Side-chain changes in a nanobody against a MoaD/ThiS family protein

The target was a MoaD/ThiS family protein from an Elusimicrobiota bacterium.

Target sequence: MIRVLFFAQLAERAGVAEATVPHRPTPGDLLAGRREWAFVKPAGARVAVNRAWSHWDSPLADGDEVAFLPPSTAL

Starting nanobody, numbered sequentially along the chain: QVQLVESGGGLVQAGGSLRLSCAASGNISGLFIVGWYRQTPGSQRELVATIEAADISGAGNTNYVDSVKGRFTISGDNAKNTVYLQMSSLKPEDTAVYYCNLEEADFARPKFHDYWGQGTQVTVSS

Predicted starting complex, target first:
């Protein structure tokens, strides 16, 4: 199982701030086929795995934490 | 608590260069993004450049607003807990107060905590 986190405004659009989902090979695969989360990559989200900056095709192990974080914006 | 101190601003002729520094102190844990923003009177602060960092060392991705690409470079120095903005080919339009920002990830909420410096004035004369 993978723990998924949606930071800040991503949580509102995703419908949850965190979830536990079945293991998938990459962060991109975690979101694939989940229509409620299809917006995340096109929105320019950044990816962190186990609290380290990562990318959409980083390999995932069972028990990993994957966080999706919004890009920086002008205030 | 994180404290940010900018330095390196001043008056420079068009076409000149400046290097801004943002020194961070305090406890920073986890992931953070450091950014430079700028503001002119009567306008909102606008993003200039960002660097992703786990420590200040920041071998992470950089991003730039289009108006500064090829002229400005953001970088970090892990040994000094400092992020730099190297500004080259400066234009009068670059005149602004430049602010350093640090967004620290809080994985418990999850959200960012923002820290801001006091700002440093950059004035580009023609």
């Amino acid at each position: 199982m993978i723990r998924v986190l949606f930071f800040a405004q991503l949580a509102e659009r995703a419908g949850v701030a965190e979830a536990t989902v079945p293991h998938r090979p990459t962060p991109g695969d975690l979101l694939a086929g989940r229509r409620e989360w299809a917006f995340v990559k096109p929105a320019g989200a950044r990816v962190a795995v186990n609290r380290a900056w990562s990318h959409w095709d980083s390999p995932l192990a069972d028990g990993d934490e994957v966080a999706f974080l919004p890009p920086s914006t002008a205030l | 608590q994180v404290q940010l101190v900018e330095s390196g601003g001043g008056l420079v002729q068009a076409g000149g260069s400046l290097r801004l520094s943002c020194a961070a102190s305090g406890n920073i844990s986890g992931l953070f993004i450091v950014g430079w923003y700028r503001q002119t009177p009567g306008s909102q602060r606008e993003l200039v450049a960002t660097i992703e960092a786990a420590d200040i060392s920041g071998a992470g991705n950089t991003n730039y607003v289009d108006s500064v690409k090829g002229r400005f470079t953001i970088s970090g120095d892990n040994a000094k807990n400092t992020v730099y903005l190297q500004m080259s080919s400066l234009k009068p339009e670059d005149t602004a107060v430049y602010y350093c920002n640090l967004e620290e990830a809080d994985f418990a909420r999850p959200k960012f905590h923002d820290y801001w410096g006091q700002g440093t004035q950059v004035t580009v004369s023609s």

All structures and binding outcomes described here were computed predictions, not measurements.

1. The first design combined E52H+E103I+P110M. In the starting binder, Glu52 of CDR2 formed a salt bridge with target Arg46 and lay against target Trp53. In CDR3, Glu103 hydrogen-bonded to target Ser72, while Pro110 touched target Phe7 and shared a backbone hydrogen bond with target Ala8. Predicted binding showed a loss relative to the starting design, which remained the current lead. His52 kept only target Trp53, Ile103 touched target Ser72 without bonding to it, and Met110 met target Leu5 and Phe7 but lacked the backbone bond. The missing polar interactions probably mattered, though no single change could be blamed.

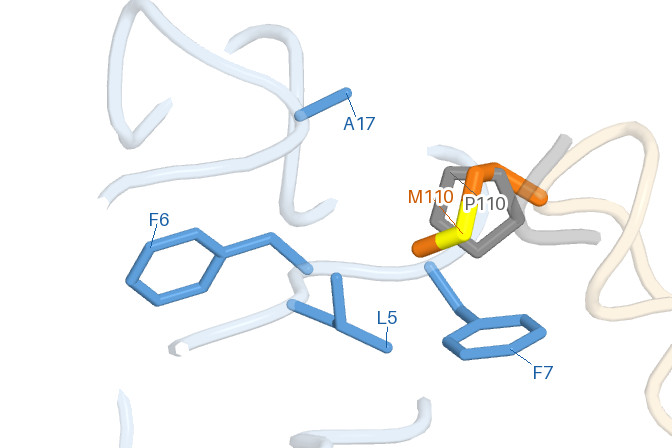
P110M beside target Leu5, Phe6, Phe7 and Ala17, with the old side chain gray, the new one orange and target residues blue, as in all close-ups. These views use one predicted model apiece and draw its polar contacts as dashes; some don't hold up in repeat predictions, and the text doesn't count them.

2. E103L alone replaced the glutamate that hydrogen-bonded to target Ser72. Compared with the current lead, it was predicted to enhance affinity, and it was carried forward. Leu103 settled against target Leu75, while binder Thr50 and Asn63 took over hydrogen bonding to the serine. The likely benefit was a hydrophobic contact gained without leaving that hydroxyl unpaired.

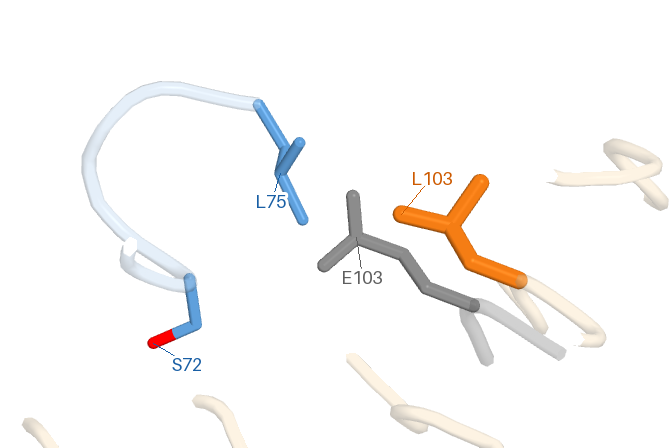
E103L with target Ser72 and Leu75.

3. D114N neutralized a CDR3 aspartate that had no lasting contact with the target. Following this change, the binder was predicted to bind about as strongly as before, and the current lead stood. Asn114 also stayed clear of the target, which probably explained why its charge mattered little.

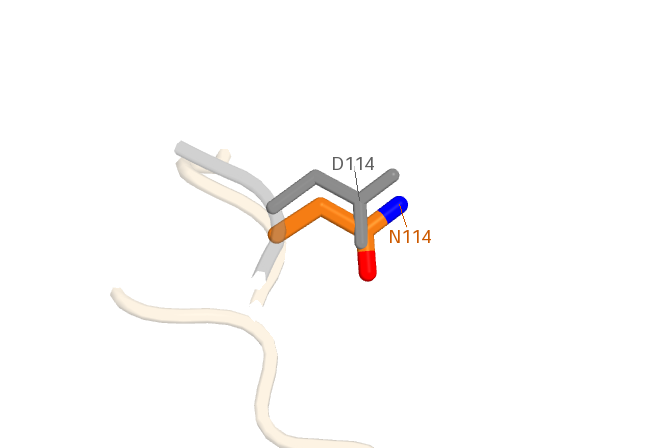
D114N, with no target residue near enough to draw.

4. A105V enlarged a CDR3 alanine that rested on target Phe7. Modelled binding was sharply down against the current lead. The binder shifted, Val105 met target Trp53 instead, and the backbone of binder Ala53 lost its hydrogen bond to that tryptophan. There seemed to be too little room beside target Phe7 for a branched side chain.

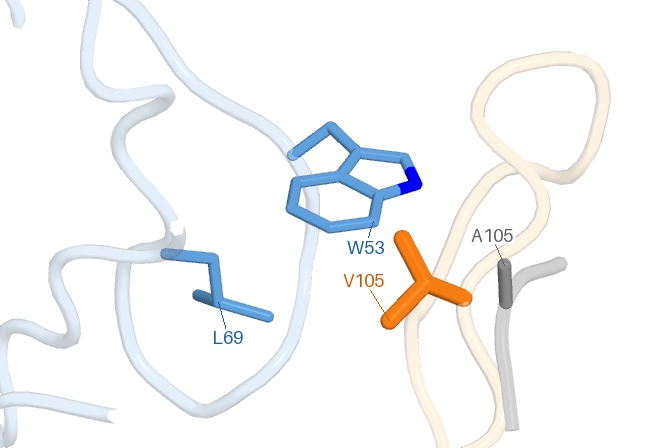
A105V with target Trp53 and Leu69, the old binder superimposed on the new pose.

5. F32W+L103V+P110A changed Phe32 of CDR1, which grazed target Trp53; Leu103, which touched target Leu75; and Pro110, which now lay on target Phe7 and Ala17. This design performed far worse than the current lead in the prediction. Trp32 remained peripheral, Val103 still reached target Leu75, and Ala110 kept target Phe7, trading the Ala17 contact for a backbone bond to target Ala8. Elsewhere, binder Thr50 left target Ser72, and binder Glu52 fitted less closely against target Arg46. The shorter CDR3 side chains may have loosened the fit, but their effects were not separated from that of F32W.

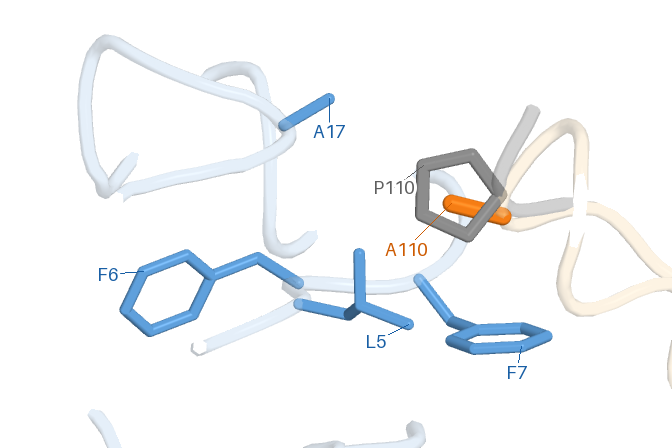
P110A with target Leu5, Phe6, Phe7 and Ala17.

6. L103R+P110F+F112A lay entirely in CDR3, where Leu103 touched target Leu75, Pro110 touched target Phe7 and Ala17, and Phe112 spanned target Phe7, Leu69 and Leu75. The computed result for binding was a large loss relative to the current lead. Arg103 hydrogen-bonded to the backbone of target Pro71, and Phe110 spread over target Leu5, Phe7, Ala17 and Glu18, but Ala112 made no persistent contact. The additions apparently could not repay the hydrophobic contacts given up around target Leu69 and Leu75.

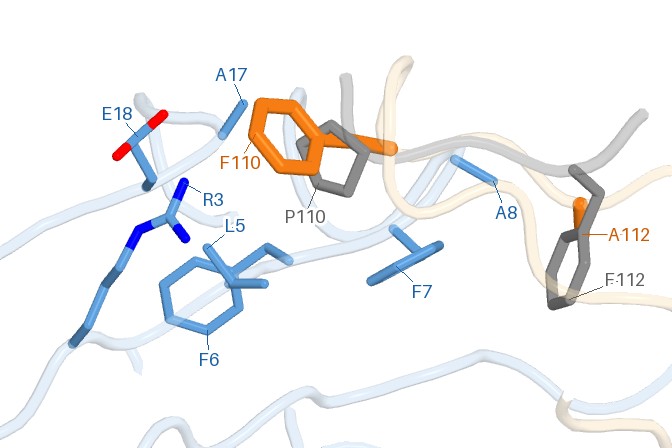
P110F+F112A with target residues including Leu5, Phe7, Ala8, Ala17 and Glu18.

7. In F32Y+A53R+P110R, the outgoing Phe32 brushed target Trp53, Ala53 of CDR2 bonded to that tryptophan through its backbone, and Pro110 sat on target Phe7 and Ala17. The combination was predicted to enhance affinity over the current lead, and all three changes were kept. Binder Tyr32 and Arg53 behaved like their predecessors. Arg110 retained the proline's contacts and added target Leu5, a backbone bond with target Ala8 and a salt bridge with target Glu18. Arginine can lay its aliphatic stem across a hydrophobic patch and reach an acid beyond, making P110R the likeliest contributor, although it was never tested alone.

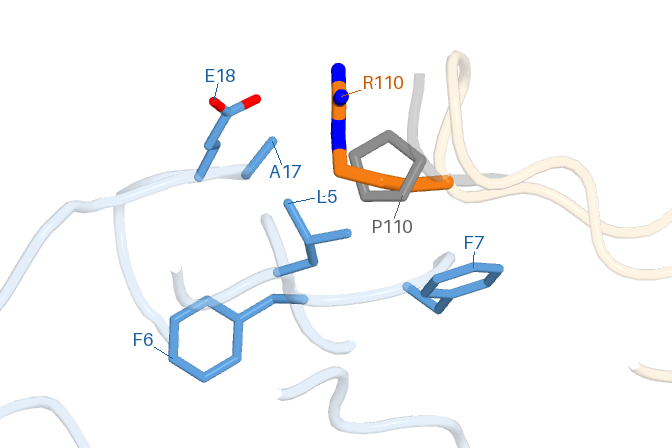
P110R with target Leu5, Phe6, Phe7, Ala17 and Glu18.

8. A105W put an indole in place of the methyl group resting on target Phe7. Following this change, the binder was expected to bind much more weakly than the current lead. Trp105 reached target Phe7 and Leu69, but the binder moved, breaking the hydrogen bonds from its Thr50 to target Ser72 and from its Arg110 backbone to target Ala8. As with valine, extra bulk here seemed to displace the rest of the interface.

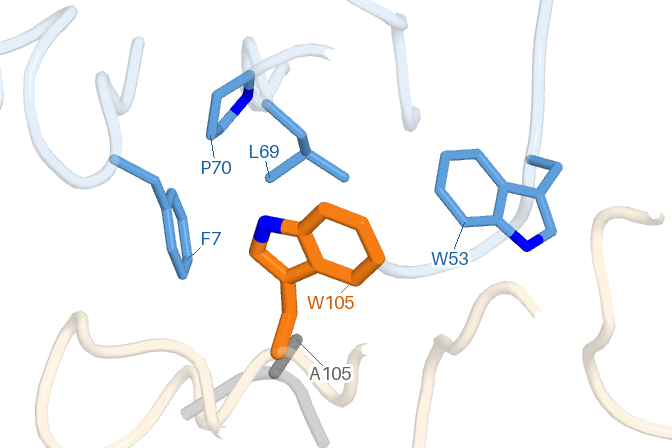
A105W with target Phe7, Trp53, Leu69 and Pro70.

9. E52Q kept the shape but removed the charge of the glutamate that paired with target Arg46 and leaned on target Trp53. Predicted binding fell far below that of the current lead. Gln52 still touched both residues, but the salt bridge was gone, and binder Thr50 came away from target Ser72. So conservative a replacement pointed to the charge itself as important.

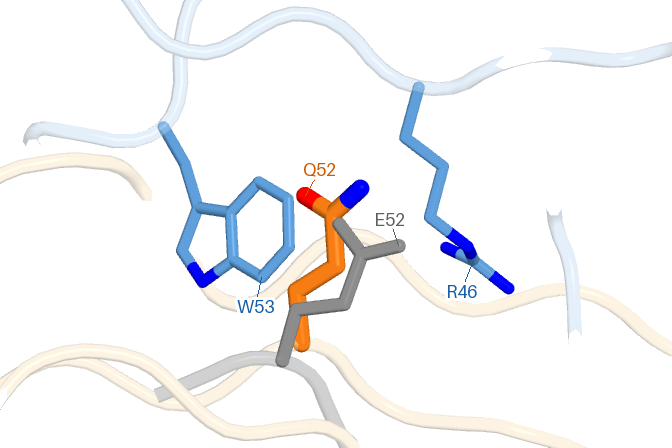
E52Q with target Arg46 and Trp53.

10. E52L+D114N replaced the same partner of target Arg46, along with the aspartate that lay off the interface. In the model, this design performed worse than the current lead. Leu52 lay against target Arg46 and Trp53 with no salt bridge, and Asn114 remained out of contact. Since D114N had earlier been neutral, the lost ion pair was the probable cause.

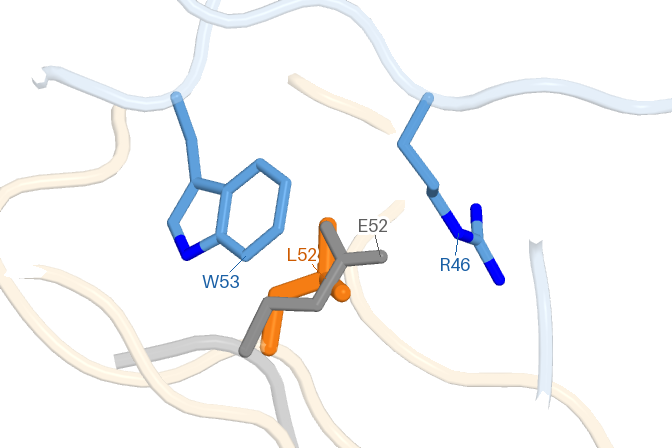
E52L with target Arg46 and Trp53.

11. A54V+D106L+F112A altered Ala54 in CDR2 and Asp106 in CDR3, which only skimmed target Trp53 and Phe7 respectively, and Phe112, which covered target Phe7, Leu69 and Leu75. Binding was computed to suffer a large loss relative to the current lead. Val54 had no lasting contact, Leu106 stayed marginal, and Ala112 touched only target Pro70. The binder shifted, and its Ile33 and Thr50 lost target Ser72. Any of the three changes could have contributed.

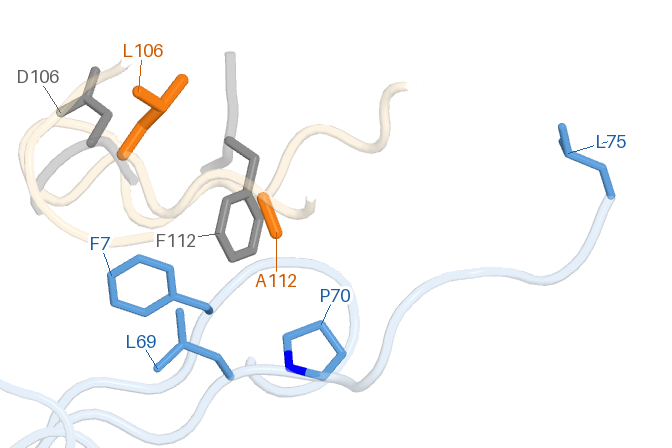
D106L+F112A with target Phe7, Leu69, Pro70 and Leu75.

12. E52L by itself exchanged the glutamate beside target Arg46 and Trp53 for a hydrophobic residue. Compared with the current lead, it was predicted to reduce affinity. Leu52 again kept both neighbors without the salt bridge, while binder Thr50 lost target Ser72 and binder Phe112 lost target Phe7. This supported a need for the negative charge, though the contacts did not explain why leucine cost less than glutamine.

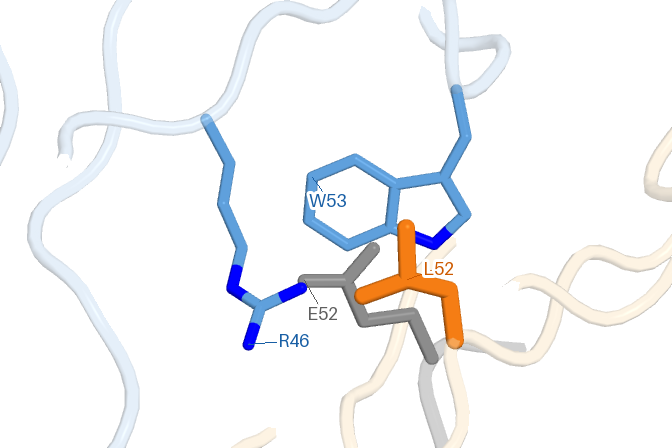
E52L beside target Arg46 and Trp53.

13. F112V removed the ring lying across target Phe7, Leu69 and Leu75. Afterward, the binder was predicted to bind about as strongly as the current lead, which was retained. Val112 only grazed target Phe7, Ala8 and Pro70. In a shifted pose, binder Ile33 and Thr50 left target Ser72, but Ile33 met target Arg46 and framework Tyr37 settled against target Thr73 and Leu75. Those new contacts may have offset the losses.

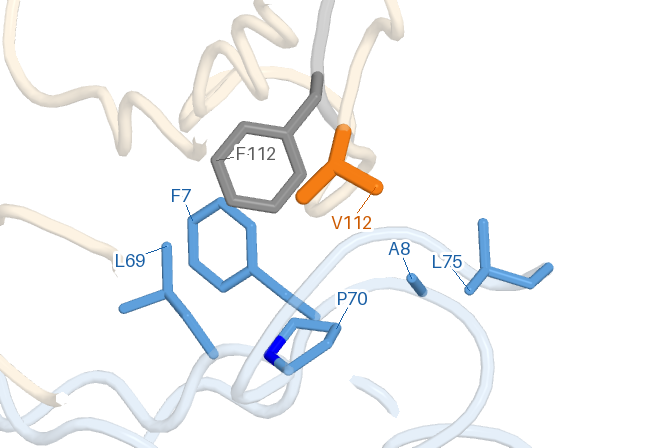
F112V with target Phe7, Ala8, Leu69, Pro70 and Leu75.

14. D106E added a methylene to an aspartate that made only glancing contact with target Phe7. Computed binding was steeply down against the current lead. Glu106 was just as peripheral, yet binder Leu103 and Phe112 both lost target Leu75, and Phe112 also exchanged target Phe7 for Pro70. Asp106 may help set the shape of CDR3, since its own contacts could not account for so large an effect.

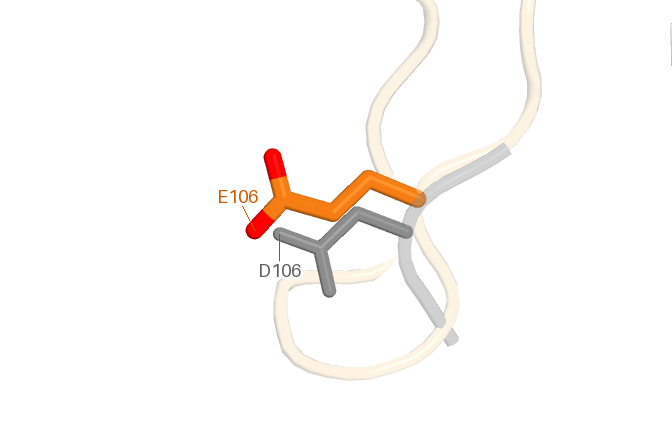
D106E, with no target residue close enough to show.

15. S57T+D106E changed two residues at the rim: Ser57 of CDR2, which brushed target Ala52, and Asp106, near target Phe7. This design was predicted to perform worse than the current lead. Thr57 had no persistent contact and Glu106 remained marginal, while binder Leu103 again lost target Leu75 and binder Thr50 lost target Ser72. D106E was the likely cause; why the penalty was milder here was unclear.

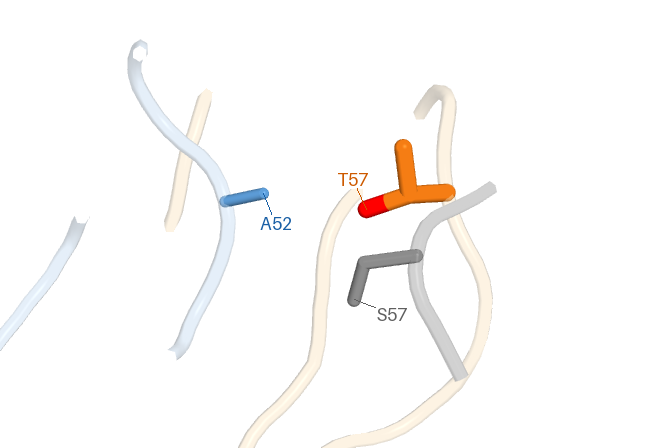
S57T with target Ala52, the old binder superimposed on the new pose.

16. I33Y+D114N changed Ile33 of CDR1, which touched target Trp53 and Ser72, and the non-contacting Asp114. Predicted binding showed a gain over the current lead, and both changes were kept. Tyr33 held the isoleucine's contacts, extended to target Pro71 and Leu75, and hydrogen-bonded to the backbone of target Pro70. A ring tipped with a hydroxyl suits a proline-rich loop, which offers both nonpolar surface and backbone carbonyls. With D114N neutral on an earlier lead, the tyrosine probably supplied the gain.

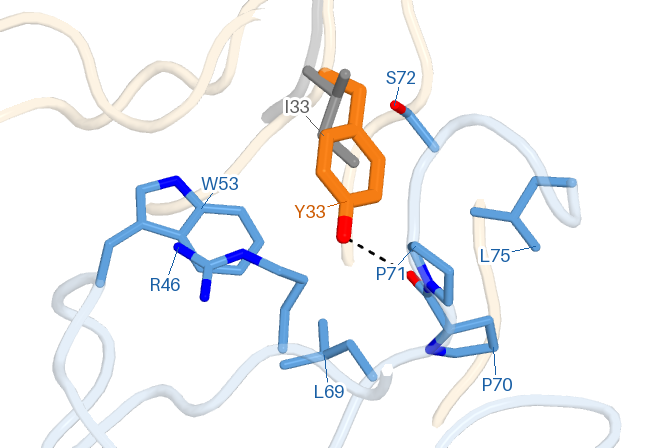
I33Y with target residues including Trp53, Pro70, Pro71, Ser72 and Leu75.

Design 16 was the best overall, carrying F32Y+I33Y+A53R+E103L+P110R+D114N. It was predicted to bind far better than the starting nanobody, and its interface was modelled with confidence.

Final sequence: QVQLVESGGGLVQAGGSLRLSCAASGNISGLYYVGWYRQTPGSQRELVATIERADISGAGNTNYVDSVKGRFTISGDNAKNTVYLQMSSLKPEDTAVYYCNLLEADFARRKFHNYWGQGTQVTVSS

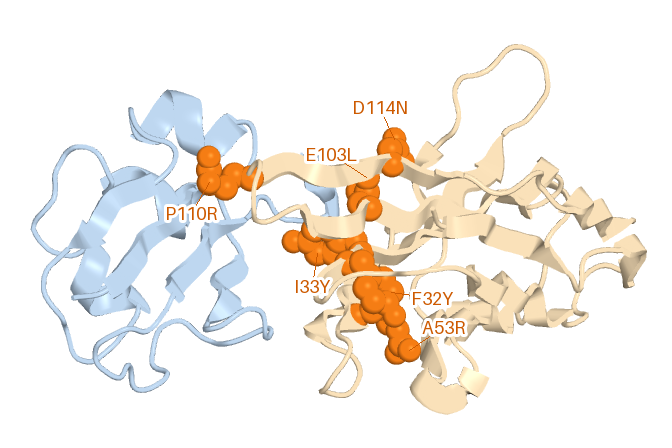
The whole final complex, with the target pale blue, the binder pale orange and the side chains that differ from the start as orange spheres.

The predictions favored a binder that covered the target's hydrophobic surface at Phe7, Trp53, Leu69 and Leu75 while pairing with the charges beside it. That meant glutamate at binder position 52 for target Arg46 and, on less direct evidence, arginine at 110 for target Glu18 and the nonpolar patch next to it. Along the target's Pro70 to Leu75 stretch, they favored tyrosine at binder position 33 and leucine at 103, with binder Thr50 hydrogen-bonding to target Ser72.

Binder Leu31, against target Arg51, Ala52 and Trp53, and binder Phe107, against target Leu5, Phe7, Arg51 and Ala67, also carried the modelled interface but were never varied. Binder position 53 bonded through its backbone with either alanine or arginine, 114 accepted aspartate or asparagine, and 112 tolerated valine in place of phenylalanine, although both combinations with alanine there fared badly.

On the binder, the predictions argued against removing the charge at 52, enlarging Ala105, or replacing Asp106, even with glutamate. New contacts at one position were of little use when the same design unseated the interactions around them.